# Antibody substitutions against a Sphingomonadales DUF3617 protein

An isoleucine on one strand of the target, a DUF3617 family protein from Sphingomonadales, meets both CDR-H2 and CDR-H3 of the starting antibody Fv. All structures and binding effects here are computed, not measured.

Target sequence (possibly one domain): MLTALLILAASATGPSADPLAQARAGKVQCVMPNEATKTCMGLTSYKINADGSFETTTTLLIAPQPLITMTVKSPGTVKDGALCGPVNKADFEAALIEMDGKPANDAVVSAVRGQMAGALAPMDGKMGCGTEAPDGTVTVTLDGVAHPEMTQKTKWVNPGDGYKVGQ

Starting Fv: VH: EVQLVESGGGLVRPGRSLRLSCTVSGFTLRFYDISWVRQAPGKGLEWISFIGRFLLIITKEYAASVKGRFTISRDDSKNIAYLQMNSLKTEDTAVYYCTRSDILLRILGGNDGMDVWGQGTTVTVSS VL: DIQMTQSPSSLSASVGDRVTITCRTSQDVSKGLAWYQQKPGKAPKLLIFDATRLQTGVPSRFSGSGSGTVFTLTISSLQPEDFAAYYCQQNKYGRHTFGQGTRLEIK

Here is the predicted structure of the unmutated complex.
């Protein structure tokens, strides 16, 4: 659930703010961190293009036991200090589904993709934008409309800090 | 130990409001659906409301007998679900149970049951 | 809403008897049917889910069968603790209605 919306997380603070500054530093974004276990409900890495656009790879927690994850790739752009990108059902239909760290069998893949397609139908094709506050809280708009129910706590971490997707 | 505890029941007059809470422990509410089920004195079980979650998407359903008067909600960060009951009628008198279902089997295309129930909270609506 | 009809509404039986309770649905619910037991003054207890799957901790004398519109709960050899009310519930579609219940009493 946090995937395409997470690419929308950005901090637009002060004259020196670069909403991709942490990503340029090689950090990844942990969504809903549990500091006791170093786990995330979503983990996003960034690939920044020369033109300032970016691509995200987000792994998100679908179920904690057995561990089921979905890995989605999505495009994004910086707009008015926010990270924005379209919510595309097709990106989720192409997603990698894993169970306990291995590619899931066809039945599990089909079931998870079907549930995701149903969940995304109301949002498909909308432009999502995320704005990060200094405390790591990300607020979300869809086609310019605020969705406070999608607000999530995030933390930027180094890849070697031991954070992983899980509960 | 996995547990759900209902609270907020009591005696109220018709037309008034009451809010029930379902506090969970021993599991993380985020990966569970919650239902409210009631039982009037001497009667059978009546499903009244459902709130499911898949990722950021919330789905709510209501029985016709309560739609427009009752509102189900959840705060997964606090592990609490709620049932706001407005415009109460004498026929709403019942024991109210909250109960859970695991989303995993539903995600995989199966049909889970309500595997853990609270002990119930009594709501009495009378003049 | 999907109409749920249990039969019989009540029955009397002796310890050791084989008992069958039927649940009929007004629409095809595939395997989206669960069975519950309720004793007086207690919350219901899940027995069977997905029409035929036994919940953990439930004795093997309980079994469920059926798919579509007709479902059966069977108790192969009644024990004293089995005298209770029994409910079916569909959960294939969003309004998870219960049957009216079957009261199983000691003969």

Numbering runs sequentially along each chain. The isoleucine is target I62, and the starting contacts all come from the heavy chain. Each variant is built on and compared with the working design, the best so far.

## Heavy L55M/L56F/I107G

Heavy L55 rests on target I62 and M116, heavy L56 on target M1, M150 and Q152, and heavy I107 on target I62. The variant is predicted to lose much of its affinity.

Heavy M55 turns to target M1 and L2, heavy F56 keeps only target Q152, and heavy G107 hardly reaches the target. Uncovering target I62 from both loops probably costs nonpolar burial.

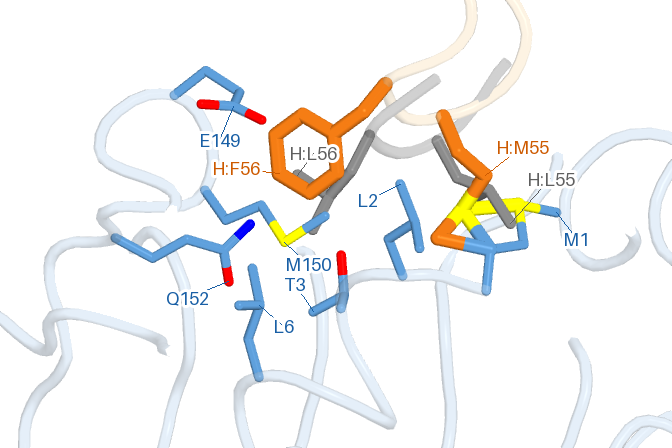
Heavy L55M/L56F near target M1, L2 and Q152, with old side chains gray, new ones orange and target residues blue. In every panel, a dashed line is a polar contact in that particular model; the discussion ignores those that don't recur across predictions.

## Heavy L56M/I58L

Heavy L56 lies against target M1, M150 and Q152, while heavy I58 has no stable partner. In the prediction, the binder performs like the working design, which is retained.

Heavy M56 finds target T3 and L6 and keeps Q152; heavy L58 stays unengaged. One nonpolar patch seems to replace another.

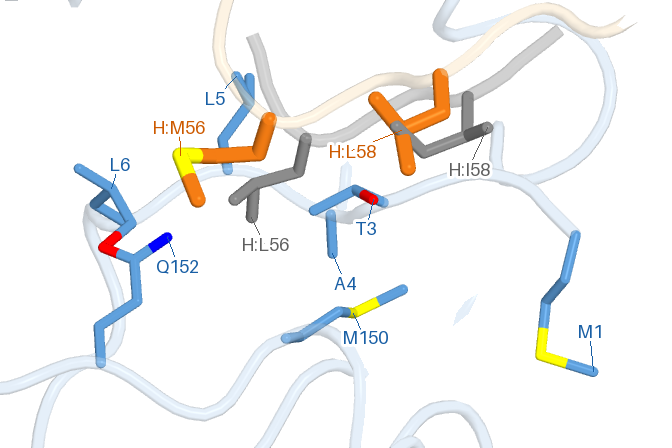
Heavy L56M/I58L with target M1, T3, L6, M150 and Q152.

## Heavy L55N/I107F

Heavy L55 and I107 both touch target I62, with the leucine also reaching target M116. The computed result is a neutral change, and it is not kept.

The pose shifts. Heavy N55 hydrogen-bonds to the backbone of target M41 and L61, and heavy F107 covers target I62, V112 and Q115. These gains may offset lost contacts with target M1, M150 and Q167.

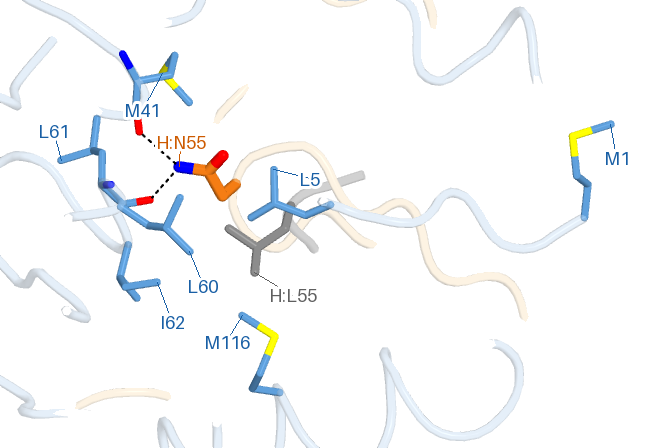
Heavy L55N with target M41, L61, I62 and M116.

## Heavy F31L/I103L/I107L

Heavy F31 spans target M41, L61, P64 and Q167. Heavy I103 grazes target I62, and heavy I107 sits against it. With these substitutions, predicted binding declines sharply.

No reliable pose emerges. Losing the broad aromatic face at heavy 31 is a plausible cause, but it is not tested alone.

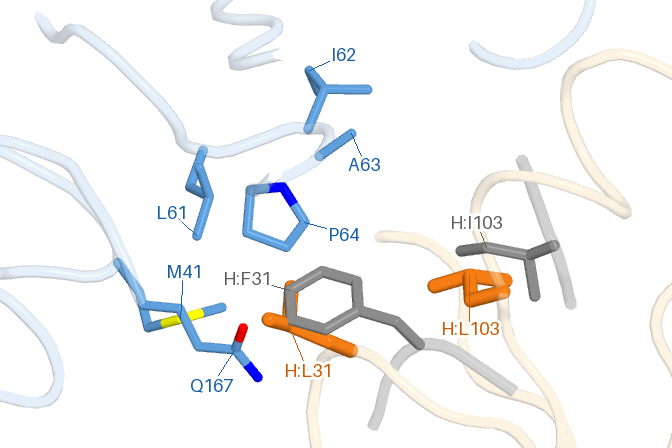
Heavy F31L/I103L with target M41, L61, I62, P64 and Q167.

## Heavy R30Y/L56K/I103F

Heavy R30 leans on target M41, heavy L56 contacts target M1, M150 and Q152, and heavy I103 skims target I62. Carrying these substitutions, the binder is severely impaired in modelled binding.

Its placement is too uncertain to read contacts. A charged lysine among methionines may be unfavorable, though either new ring could also interfere.

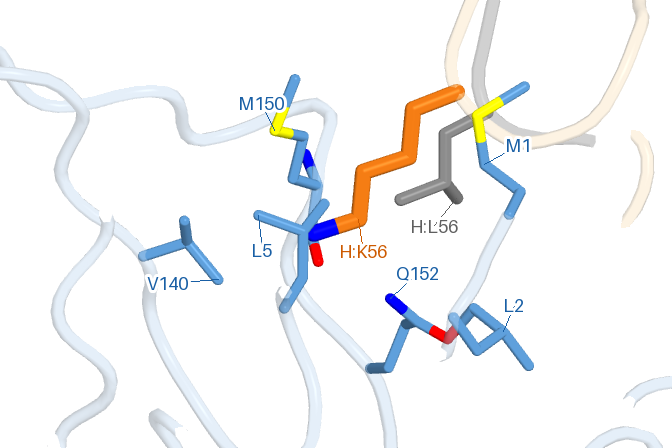
Heavy L56K, laid onto the earlier design's pose, near target M1, M150 and Q152.

## Heavy F54I/L55G/I58L

Heavy F54 covers target I62, Q115, M116 and A119, heavy L55 shares target I62 and M116, and heavy I58 makes no lasting contact. The target is predicted to be engaged better, and this becomes the working design.

Heavy I54 keeps target I62, Q115 and M116, while heavy G55 makes only glancing contact and heavy L58 none that lasts. In a shifted pose, heavy L56 reaches target M41, heavy T59 meets target A119, and heavy R106 adds a hydrogen bond to target Q115. Less bulk and a more flexible backbone may let CDR-H2 settle differently.

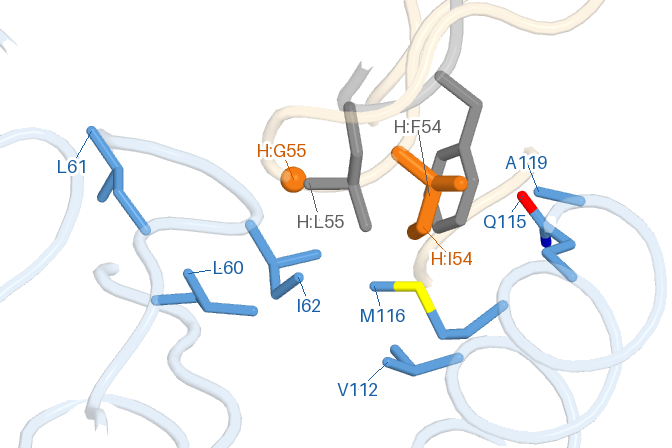
Heavy F54I/L55G with target I62, Q115, M116 and A119.

## Heavy T28I/R30S/I107Q

Heavy T28 now only brushes target Q167, heavy R30 contacts target M41, and heavy I107 lies on target I62 and I68. This variant is expected to lose affinity heavily.

The model gives no dependable pose. A polar amide would suit those target isoleucines poorly, although the CDR-H1 substitutions may share the cost.

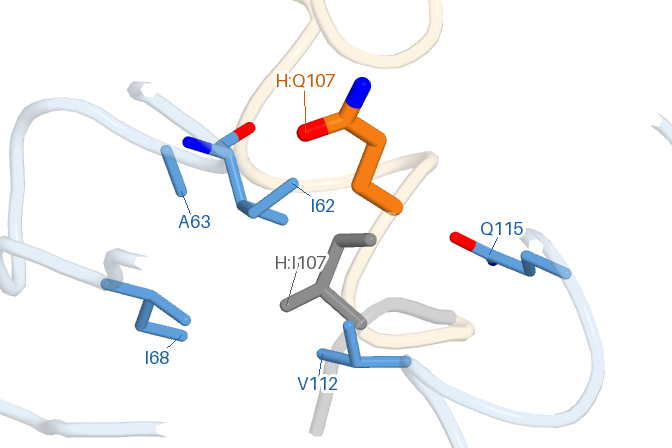
Heavy I107Q with target I62, I68 and V112.

## Heavy L108F/G109Y

Heavy L108 only grazes target I68, M99, A107 and V108, as heavy G109 does target A111. The binder is predicted to outperform the working design and replaces it.

Heavy F108 settles on target P66, M99 and V108, whereas heavy Y109 has no consistent partner. Heavy I107 moves from target I62 and I68 to V108, and heavy F31 picks up target I62. The phenylalanine likely fills a nonpolar patch that leucine scarcely reached, though the tyrosine could help shape the loop.

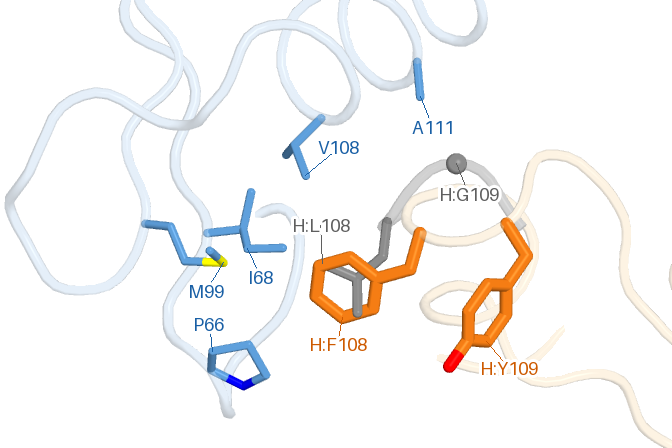
Heavy L108F/G109Y with target P66, M99, V108 and A111.

## Heavy R30Y/L58G/I103L

Heavy R30 touches target M41, heavy L58 now rests on target L2, and heavy I103 brushes target I62. The prediction is a setback.

Heavy Y30 adds target M32, but heavy G58 gives up target L2 and heavy L103 remains marginal. Heavy F31 loses target I62, and heavy R106 its backbone hydrogen bond to target Q115. These losses apparently outweigh the tyrosine's extra reach.

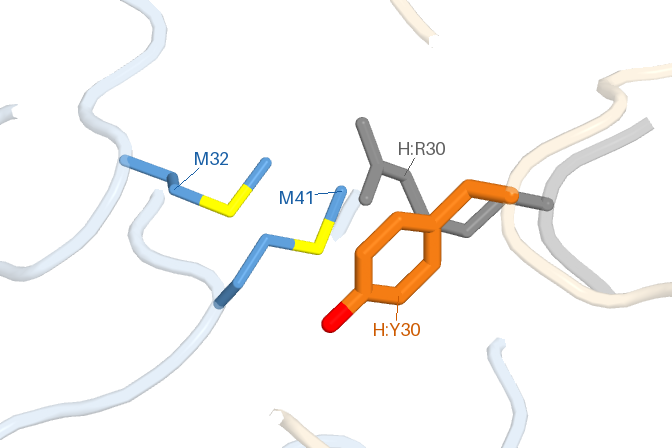
Heavy R30Y with target M32 and M41.

## Heavy L56M/G110D

Heavy L56 contacts target A4 and L60 and forms a backbone hydrogen bond with that alanine; heavy G110 has no regular partner. When the pair is introduced, computed binding holds steady, so the working design stands.

Heavy M56 moves to target V31 and M41, and heavy D110 stays unengaged. Methionine again seems to find equivalent nonpolar surface.

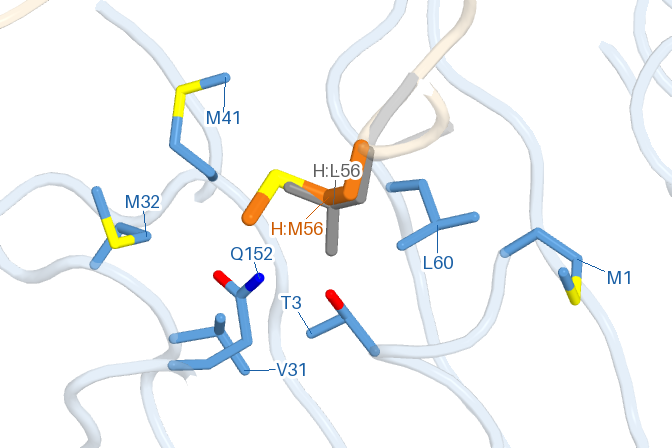
Heavy L56M with target V31, M41 and L60.

## Heavy L104Q/R106T

Heavy L104 sits on target A63 and P66. Heavy R106 lies along target Q115, hydrogen-bonding through both backbone and side chain. Carrying this pair, the binder is predicted to be greatly impaired.

Heavy Q104 keeps target A63 and bonds to the backbone of target Q65, but leaves P66. Heavy T106 scarcely reaches target Q115. Threonine is probably too short to replace arginine, though the glutamine may also contribute to the loss.

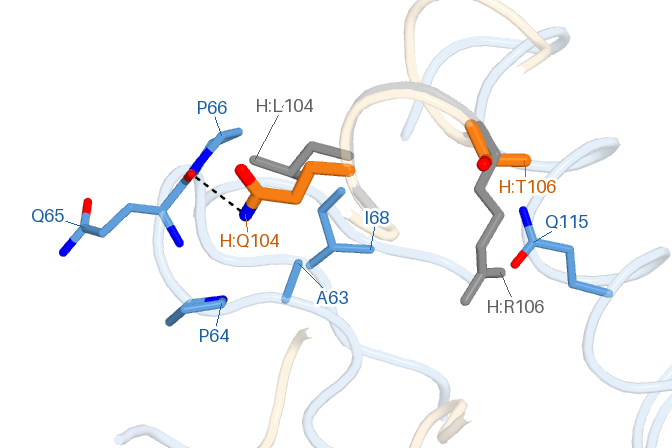
Heavy L104Q/R106T with target A63, Q65, P66 and Q115.

## Heavy I57F/I107M

Heavy I57 contacts target L5, A119 and L120, and heavy I107 contacts target V108 and V112. With these substitutions in place, the target is engaged less well in the model.

Heavy F57 reaches target L5, F92, M116 and L120, and heavy M107 covers target I62, A111 and V112. However, heavy F31 leaves target I62, and heavy R106 loses its backbone bond to target Q115. The new side chains may displace their neighbors.

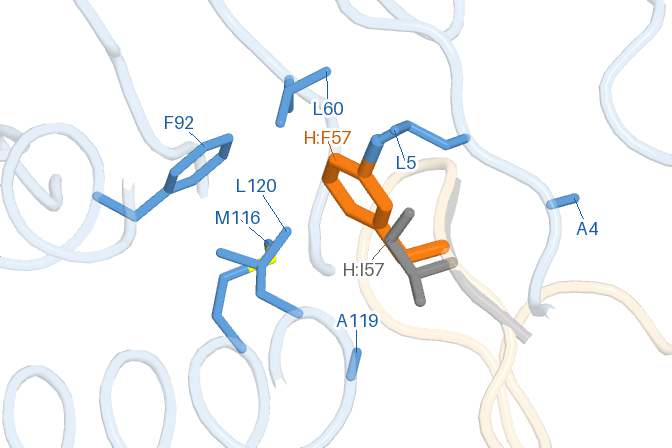
Heavy I57F with target L5, F92, M116 and L120.

## Heavy L58H/L104V/I107L

Heavy L58 touches target L2, heavy L104 target A63 and P66, and heavy I107 target V108 and V112. The variant is expected to lose affinity.

Heavy H58 disengages, the shorter heavy V104 only skims its loop, and heavy L107 trades target V108 for A111. The backbone bond from heavy R106 to target Q115 also disappears. Looser packing at several points is the likely cause.

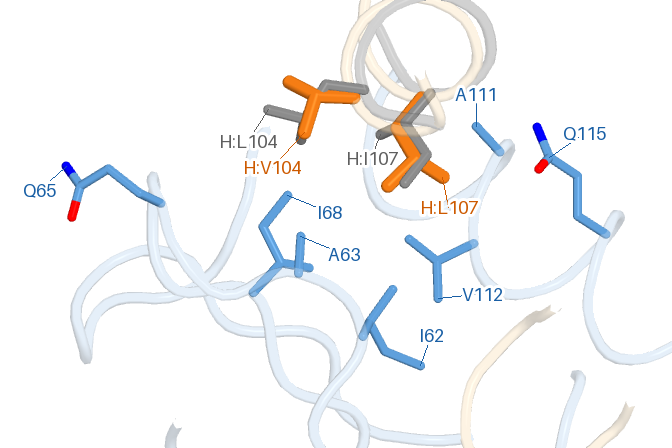
Heavy L104V/I107L with target A63, P66, A111 and V112.

## Heavy T28D/R53V/I54L

Heavy T28 is at the edge of contact with target Q167, heavy R53 has no stable partner, and heavy I54 lies on target Q115 and M116. The binder outperforms the working design in the prediction and takes its place.

Heavy D28 hydrogen-bonds to target Q167, and heavy L54 adds target I62. Carboxylate suits a glutamine amide, and leucine's branching may reach the strand better. Heavy V53 stays unengaged, so contacts do not explain any part it plays.

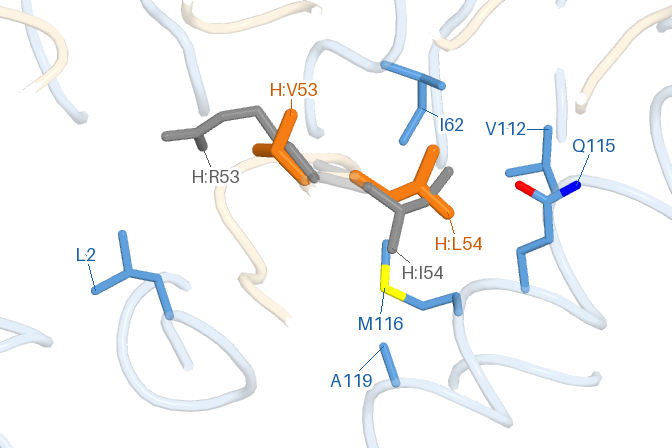
Heavy R53V/I54L with target I62, Q115 and M116.

## The final design

This variant is the overall best, with a confidently modelled interface and far better predicted binding than the start. It carries heavy T28D/R53V/F54L/L55G/I58L/L108F/G109Y and an unchanged light chain.

Final Fv: VH: EVQLVESGGGLVRPGRSLRLSCTVSGFDLRFYDISWVRQAPGKGLEWISFIGVLGLILTKEYAASVKGRFTISRDDSKNIAYLQMNSLKTEDTAVYYCTRSDILLRIFYGNDGMDVWGQGTTVTVSS VL: DIQMTQSPSSLSASVGDRVTITCRTSQDVSKGLAWYQQKPGKAPKLLIFDATRLQTGVPSRFSGSGSGTVFTLTISSLQPEDFAAYYCQQNKYGRHTFGQGTRLEIK

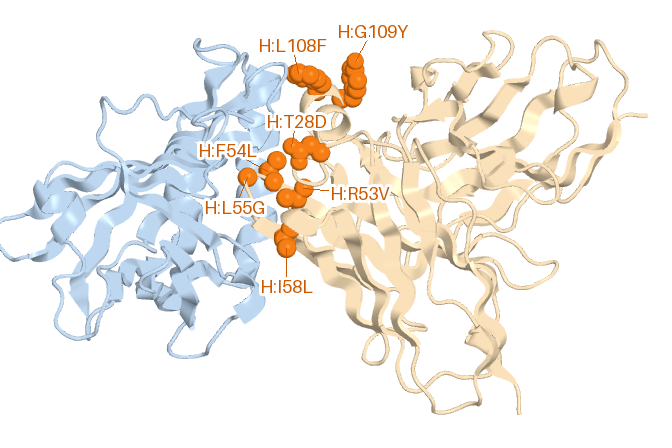
The final complex, with the target pale blue, the binder pale orange and side chains that differ from the start as orange spheres.

## What this target wants

The predictions favor nonpolar cover for the strand around target I62 and the helix bearing V108, V112 and M116. That means an aromatic ring at heavy 31, leucine at heavy 54 beside a small glycine at 55, leucine at heavy 104, isoleucine at heavy 57 and 107, and phenylalanine at heavy 108. Heavy 56 accepts leucine or methionine. They also favor polar partners for the target's glutamines: heavy R106 for Q115 and heavy D28 for Q167.

The predictions disfavor variants that shorten heavy 31, 104 or 106, put glycine or glutamine at heavy 107, or place lysine at heavy 56. Added bulk appears unhelpful when it disturbs existing contacts. Because substitutions are always tested in groups, each single-position preference remains an inference.